# Editing a nanobody against methionine sulfoxide reductase

The starting design was a 115-residue nanobody (VHH) modelled against peptide-methionine (R)-S-oxide reductase from Acidimicrobiales. Numbering is sequential along each chain, rather than by an antibody scheme.

Target: MQVSDHPDYRRTVETSSTTPDLTPDRATGLTPEQKRAAHAAANPDLSERLDAMAWHCTQEAGTEQAFTGIYWDEKRAGTYRCASCDATLFDSDDKFDSGCGWPSFTAPTHDRPTGEDVVDARTDSSHGMVRVETTCSACGAHLGHVFPDGPEPTGDRYCINSACIILEER

Starting design: QVQLQESGGGLVQPGGSLRLSCAASGSIASIPGLGWYRQPPGKQREWVATINSGGITYYADSVKGRFAISRDNAKNTVYLQMNDLKPEDTAVYYCNARDFDSNSWGQGTQVTVSS

Predicted starting complex, target first:
């Protein structure tokens, strides 16, 4: 369940004094993988509530095919909540047409009274490729990646799997 | 990483047509997102059209029905046919090759729609 669940990433994290922490948890000291494990333990029906693509993306860091998700061309006003834990992550006011085939946002929502970050970012060191993975700060769900090729005012493009979010229309 | 070069820009009157070409230095057959973007004067770059590896096309609302993207995999070339051009279409047009975690850009070609 904990360390005995065999994720290679967990073993790497457990030796963190000699291995750079790819995704430091600024708030709790937990990695996204640890947050996902804790969330799944607290929510035993999670695998039944999430459809296969949502599970693949949020829990296994998968990526849906471009232009196959339901939100890449979505225009309705509202908030986008984490499919895994229901935390509010993005607002339609920050959504833009990126043309990449996935829903894209200039920033996570800032509509928290405390100003807490709702989306965490970490370097993803895939072989020969450097990307910045985005995860739900509350539950560790994988969401997608952020790129520095977005529009003003932020310059960022949060490229998010539709399967990882649910629109609450306003 | 494929290199991209746009051509075919120019000056055209409102209501006119123009065809842009984008030559790639290598195979485009498996690239999932080939597209066109534009940067109007004083504004940010915005998406125009995308064609996937299966030939399915997608358009921004502002150009639907007026622009047509196509690809010729044998020539490693992407095209943008622009019809019924309006002053608002004035921009530098950029070709782009993209997947989920990477993209390549051309140098751009100027399109000016002016009476």
């Amino acid at each position: 369940m904990q360390v005995s669940d065999h994720p290679d990433y967990r073993r790497t994290v457990e030796t963190s004094s000699t291995t750079p922490d790819l995704t430091p948890d600024r708030a709790t000291g937990l990695t996204p993988e640890q947050k996902r494990a804790a969330h799944a333990a607290a929510n035993p029906d999670l695998s039944e509530r999430l459809d296969a693509m949502a599970w693949h993306c949020t829990q296994e860091a998968g990526t849906e095919q471009a232009f196959t998700g339901i939100y890449w061309d979505e225009k309705r006003a509202g908030t986008y909540r984490c499919a895994s834990c229901d935390a509010t992550l993005f607002d339609s006011d920050d959504k833009f047409d990126s043309g990449c085939g996935w829903p894209s946002f200039t920033a996570p929502t800032h509509d928290r009274p405390t100003g807490e970050d709702v989306v965490d970012a970490r370097t993803d060191s895939s072989h020969g490729m450097v990307r910045v993975e985005t995860t739900c700060s509350a539950c560790g769900a994988h969401l997608g990646h952020v790129f520095p090729d977005g529009p003003e005012p932020t310059g960022d493009r949060y490229c998010i799997n539709s399967a990882c979010i649910i629109l609450e229309e306003r | 990483q494929v290199q991209l070069q746009e051509s075919g820009g120019g000056l055209v009157q409102p209501g006119g047509s123009l065809r842009l070409s984008c030559a790639a230095s290598g195979s485009i057959a498996s690239i999932p997102g080939l597209g066109w973007y534009r940067q109007p004067p004083g504004k940010q770059r915005e998406w125009v059209a995308t064609i996937n590896s299966g030939g399915i096309t997608y358009y921004a609302d502002s150009v639907k029905g007026r622009f047509a993207i196509s690809r010729d995999n044998a020539k490693n070339t992407v095209y943008l046919q622009m019809n019924d051009l309006k002053p608002e279409d004035t921009a530098v047009y950029y070709c782009n090759a993209r997947d989920f975690d990477s993209n390549s850009w051309g140098q751009g070609t100027q399109v000016t729609v002016s009476s």

The binder's framework residues Tyr37 and Gln44 hydrogen-bonded to the backbone of target Ser98 and Glu152, respectively, while its Trp47 covered target Trp72 and Asp97 through Gly99. In CDR2, Thr50 and Tyr58 lay against target Phe67. CDR3 reached across target Cys100 toward Arg131 and Asp149.

All structures and outcomes here are model predictions, and none has been checked by experiment. Each candidate was made from, and compared with, the best design up to that point, called the working design. All edits were to the binder.

## 1. Phe100 to Tyr, Asp101 to Phe

Changing Phe100 to Tyr and Asp101 to Phe in CDR3 left the ranking about level. Phe100 had packed against target Thr63, Trp102, His145 and Cys159, and Asp101 had formed a salt bridge with target Arg131. The binder now sat differently, with Tyr100 against target Arg131, Val132 and Pro148, and Phe101 grazing target Val3. New packing may have offset the lost bridge. The starting design was retained.

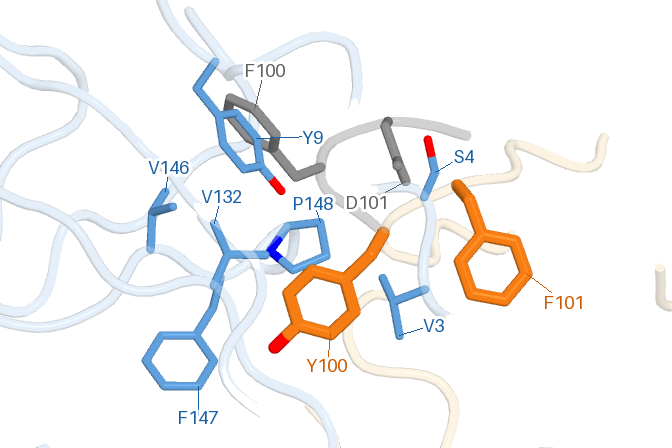
Phe100 to Tyr and Asp101 to Phe near target Val3, Val132 and Pro148, with the old binder laid onto the new pose (old side chains gray, new orange, target blue). Dashes in these pictures mark polar contacts in a single prediction; the description keeps to bonds found in a majority of the models.

## 2. Tyr58 to Leu

Editing Tyr58 to Leu in CDR2 gave a large predicted loss. The tyrosine had rested against target Phe67 and Trp72, and without it the binder could not be placed reliably. Leucine is hydrophobic but may lack the broad, flat face that suits these rings.

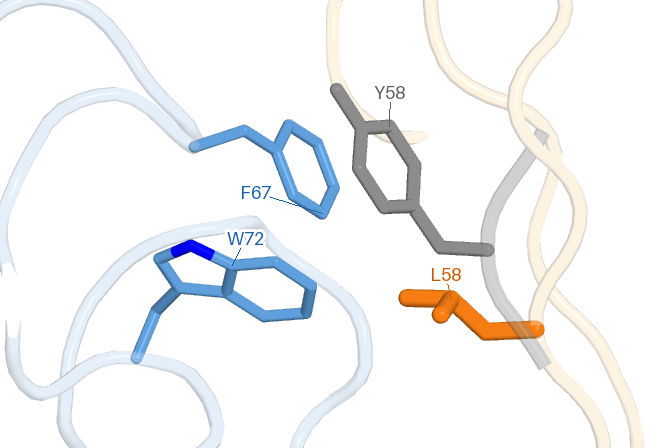
Tyr58 to Leu beside target Phe67 and Trp72.

## 3. Thr50 to Val, Asp101 to Val

With Thr50 and Asp101 both changed to Val, the candidate ranked far lower and had no dependable pose. Thr50 had hydrogen-bonded to the backbone of target Gly99, and valine has its shape but no hydroxyl. Valine also cannot replace the salt bridge from Asp101 to target Arg131. Either loss could have contributed.

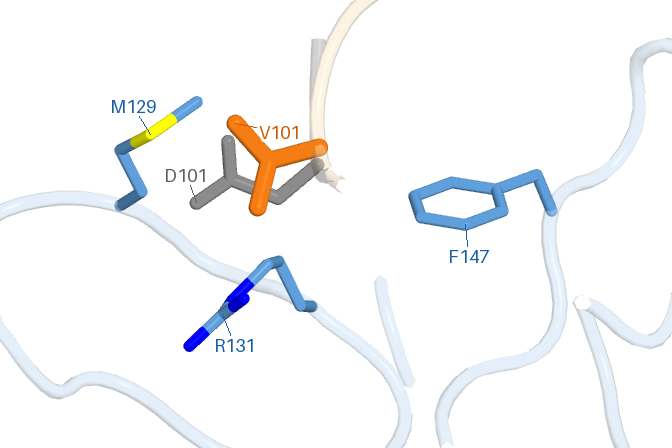
Asp101 to Val near target Met129, Arg131 and Phe147.

## 4. Tyr58 to Glu

Tyr58 to Glu was expected to hurt considerably, leaving the binder's position uncertain. A carboxylate is costly to bury and was probably a poor substitute for a ring against target Phe67 and Trp72.

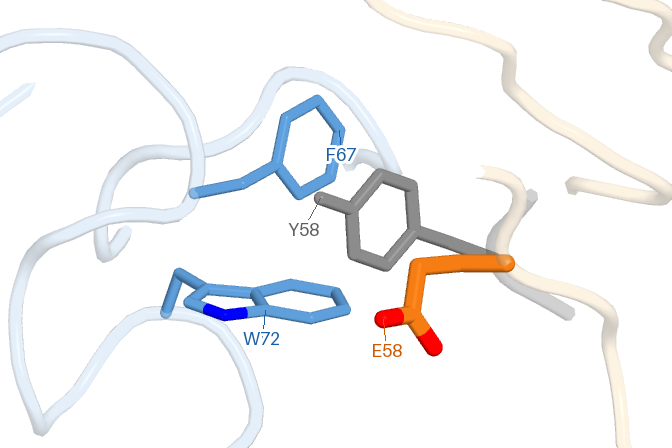
Tyr58 to Glu next to target Phe67 and Trp72.

## 5. Phe100 to Tyr, Ser102 to Thr

Phe100 to Tyr with Ser102 to Thr, both in CDR3, produced a predicted gain. Tyr100 gave up the phenylalanine's packing and found no consistent partner, while Thr102 brushed target Met129, where serine had made no stable contact. These contacts do not explain the gain. Both edits entered the working design.

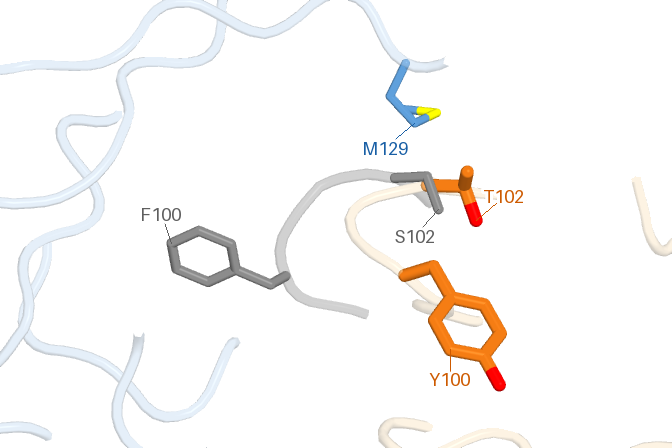
Phe100 to Tyr and Ser102 to Thr near target Met129, with the old binder laid onto the new pose.

## 6. Tyr58 to Val, Tyr100 to Asn, Thr102 to Tyr

Combining Tyr58 to Val, Tyr100 to Asn and Thr102 to Tyr was predicted to impair binding severely, and no reliable pose emerged. The two CDR3 residues had made little contact, so losing the ring against target Phe67 and Trp72 was the likeliest cause.

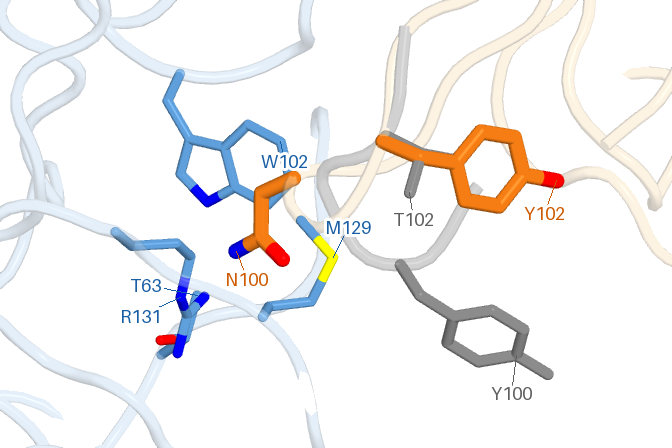
Tyr100 to Asn and Thr102 to Tyr near target Trp102, Met129 and Arg131, with the variant laid onto the earlier pose.

## 7. Ile31 to Phe, Tyr100 to Phe, Asn103 to Asp

The candidate carrying Ile31 to Phe in CDR1, with Tyr100 to Phe and Asn103 to Asp in CDR3, ranked much lower and could not be docked with confidence. Of the original residues, only Asn103 had a steady contact, a hydrogen bond to target Asp149. Aspartate there may have repelled that acid, although the edit was not tested alone.

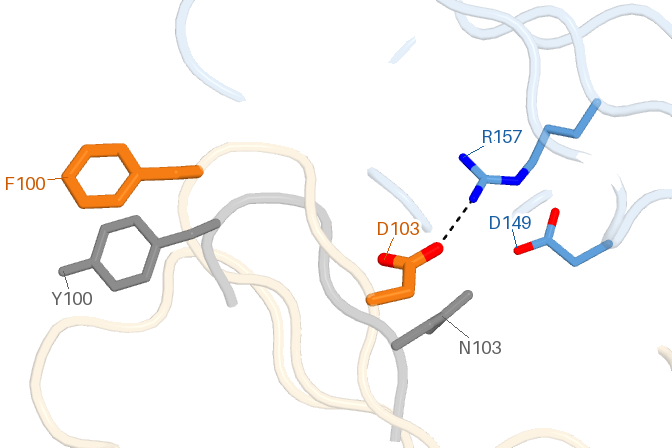
Tyr100 to Phe and Asn103 to Asp, with target Asp149 and Arg157.

## 8. Tyr58 to Lys, Thr102 to Gly

Tyr58 to Lys together with Thr102 to Gly was predicted to bind far more weakly, with no settled pose. Thr102 had only skimmed target Met129. The greater cost probably came from putting a flexible, charged chain against target Phe67 and Trp72.

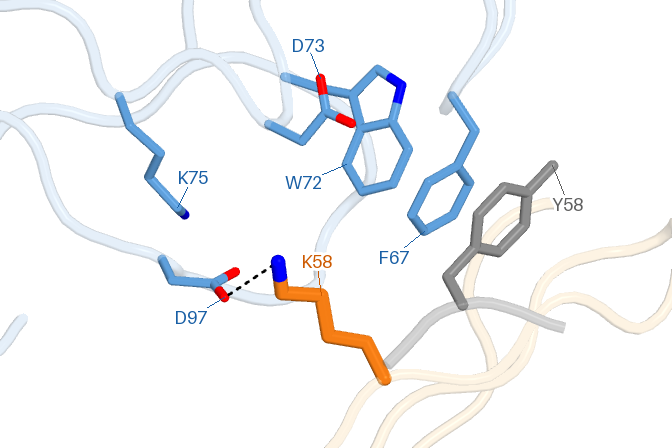
Tyr58 to Lys among target Phe67, Trp72, Lys75 and Asp97.

## 9. Thr50 to Glu, Asp101 to Gly

Changing Thr50 to Glu and Asp101 to Gly brought a steep predicted loss and an uncertain placement. Glutamate may have been too long and too charged for the space by target Phe67 and Gly99. Glycine removed the side chain that had packed on target Phe147 and paired with Arg131. The two effects could not be separated.

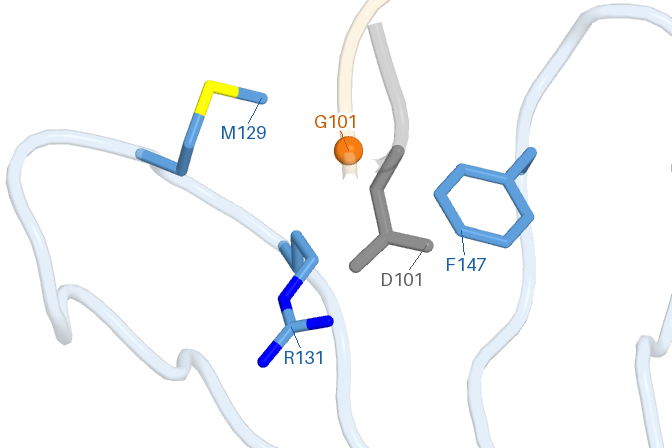
Asp101 to Gly near target Met129, Arg131 and Phe147, with the variant laid onto the earlier pose.

## 10. Thr50 to Met

Thr50 to Met alone ranked far lower, and the model found no convincing pose. Methionine could in principle pack on target Phe67, but it is bulkier and has no hydroxyl for the Gly99 backbone. Together with the valine and glutamate candidates, this suggested a need for a small hydrogen-bonding side chain.

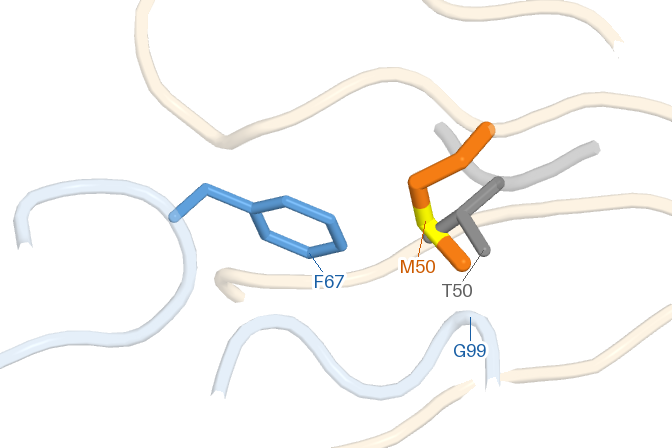
Thr50 to Met beside target Phe67 and Gly99.

## 11. Tyr58 to Lys, Asp101 to Gly

Pairing Tyr58 to Lys with Asp101 to Gly was expected to hurt badly, and the complex was poorly defined. The edits removed both the ring against target Phe67 and Trp72 and the salt bridge to target Arg131. Since single edits at position 58 had been similarly costly, this revealed little about Asp101.

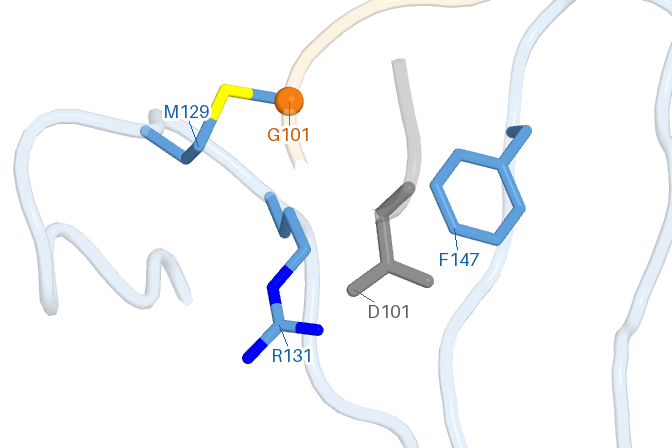
Asp101 to Gly by target Met129, Arg131 and Phe147, with the variant laid onto the earlier pose.

## 12. Pro32 to Asp

Pro32 to Asp in CDR1 was predicted to improve binding. Neither residue made steady contact with the target, so any benefit was presumably indirect, perhaps through loop shape or charge. Asp32 was carried into the working design.

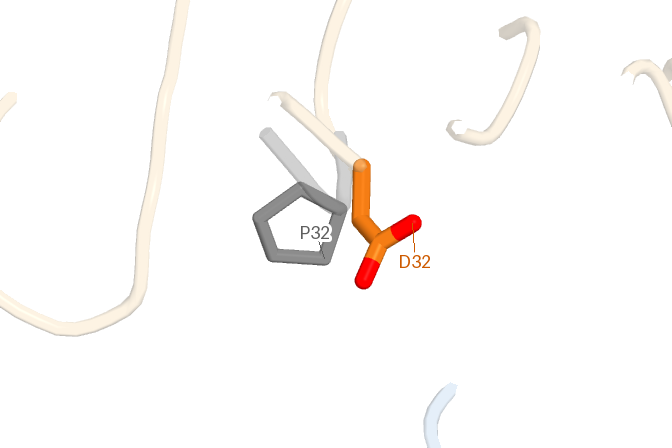
Pro32 to Asp, with no target residue close enough to draw.

## 13. Asp32 to Ala

Asp32 to Ala ranked far lower. Alanine also made no consistent contact, so the interface offered no explanation. Because aspartate outranked both proline and alanine, its advantage probably came from its own side chain rather than simply from removing proline.

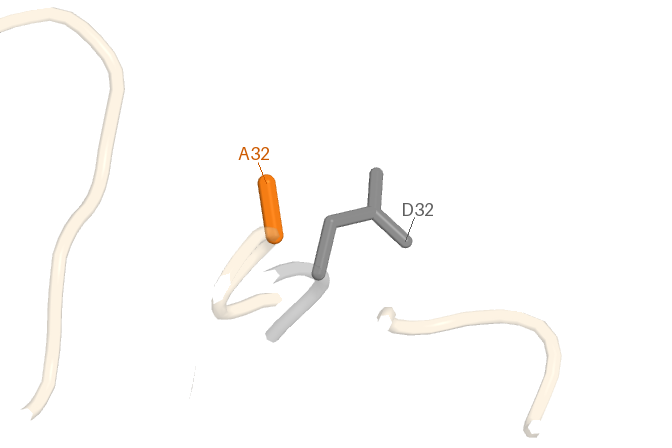
Asp32 to Ala, with no target residue near enough to show.

## 14. Tyr58 to Ser, Asp101 to Ser

Serine in place of both Tyr58 and Asp101 gave a large predicted loss and no trustworthy pose. In this working design, Asp101 had packed only against target Met129. Ser58 kept a hydroxyl but was probably too small to cover target Phe67 and Trp72.

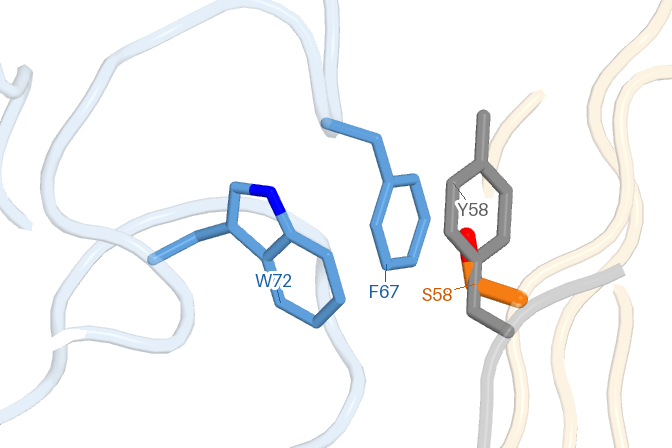
Tyr58 to Ser beside target Phe67 and Trp72.

## 15. Ile31 to Phe, Thr102 to His, Asn103 to Gly

Ile31 to Phe, Thr102 to His and Asn103 to Gly together ranked higher. None of the new residues held a steady contact, and the hydrogen bond from Asn103 to target Asp149 was gone. Binder Arg98 now formed a salt bridge with Asp149, possibly helped by the room glycine left, though no single edit could be credited. All three joined the working design.

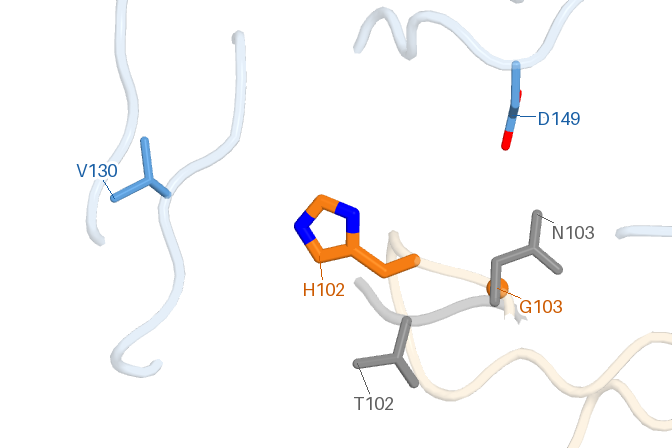
Thr102 to His and Asn103 to Gly near target Val130 and Asp149.

## 16. Arg98 to Lys, His102 to Ser

Arg98 to Lys with His102 to Ser, both in CDR3, was predicted to bind more weakly. Like arginine, lysine packed on target Cys100, paired with Asp149 and lay near the like-charged Arg157. Ser102 gained contact with target Asp149, but binder Asp101 lost its packing on target Met129. A small shift of the loop may have been responsible, and the edits were dropped.

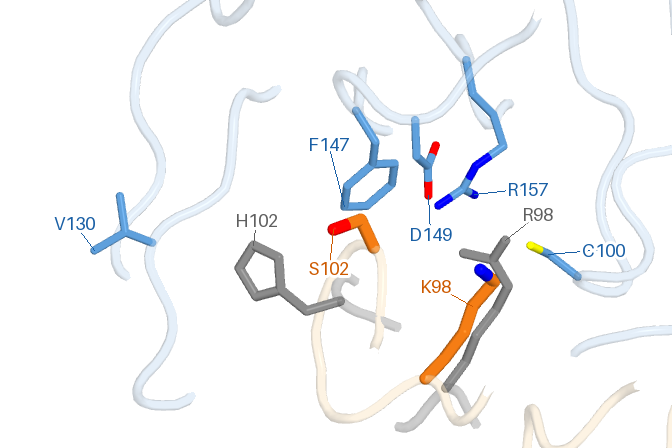
Arg98 to Lys and His102 to Ser, with target Cys100, Asp149 and Arg157.

## 17. Tyr58 to Leu, Arg98 to Tyr, Tyr100 to Met

Tyr58 to Leu, Arg98 to Tyr and Tyr100 to Met were jointly predicted to impair binding greatly, and the pose became unreliable. The edits removed the charge that paired with target Asp149 and the ring that by now rested on target Met129. Leu58 alone had already caused a large predicted loss, so the cost of the CDR3 edits remained unknown.

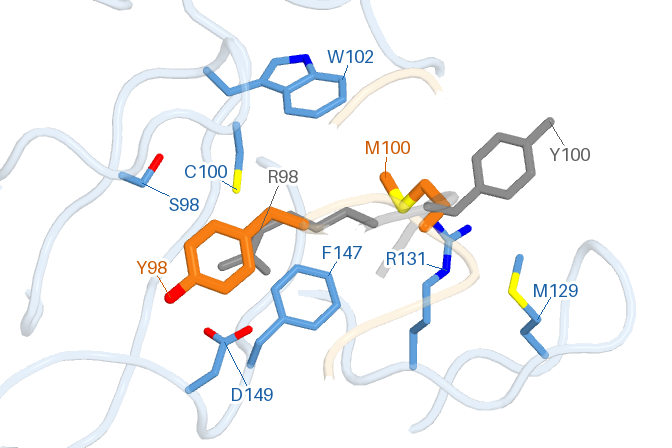
Arg98 to Tyr and Tyr100 to Met near target Cys100, Met129 and Asp149, with the variant laid onto the earlier pose.

## 18. Thr50 to Val, Tyr100 to Val

Valine in place of both Thr50 and Tyr100 ranked much lower, without a well-defined pose. The binder lost its hydroxyl at target Gly99 and its ring against target Met129. The result fitted a need for threonine's hydrogen bond but did not isolate it.

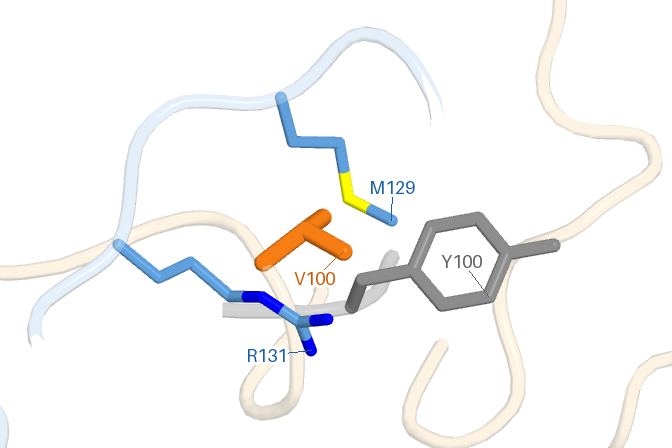
Tyr100 to Val near target Met129 and Arg131.

## The final design and what the target favors

Candidate 15 was the best overall and ranked far above the start, with moderate confidence in its predicted interface. It carried Ile31 to Phe, Pro32 to Asp, Phe100 to Tyr, Ser102 to His and Asn103 to Gly.

Final design: QVQLQESGGGLVQPGGSLRLSCAASGSIASFDGLGWYRQPPGKQREWVATINSGGITYYADSVKGRFAISRDNAKNTVYLQMNDLKPEDTAVYYCNARDYDHGSWGQGTQVTVSS

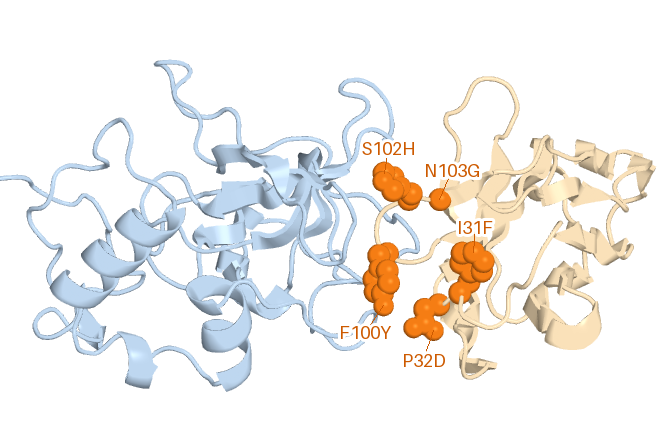
The final complex, with the target pale blue, the binder pale orange and side chains that differ from the start as orange spheres.

The predictions favor preserving CDR2: an aromatic Tyr58 against target Phe67 and Trp72, and a small, hydroxyl-bearing Thr50 at the target Gly99 backbone. Framework Tyr37, Gln44 and Trp47 also carried the modelled interface but were never edited.

In CDR3, the favored design paired Arg98 with target Asp149 and Asp101 with target Arg131, and laid Tyr100 on target Met129, though none of these positions was varied alone. The predictions also favor Asp32, despite its lack of steady contact. They argue against aliphatic, small or charged residues at binder position 58, against larger or hydroxyl-free residues at 50, against alanine at 32 and, more tentatively, against an acid at 103 facing target Asp149.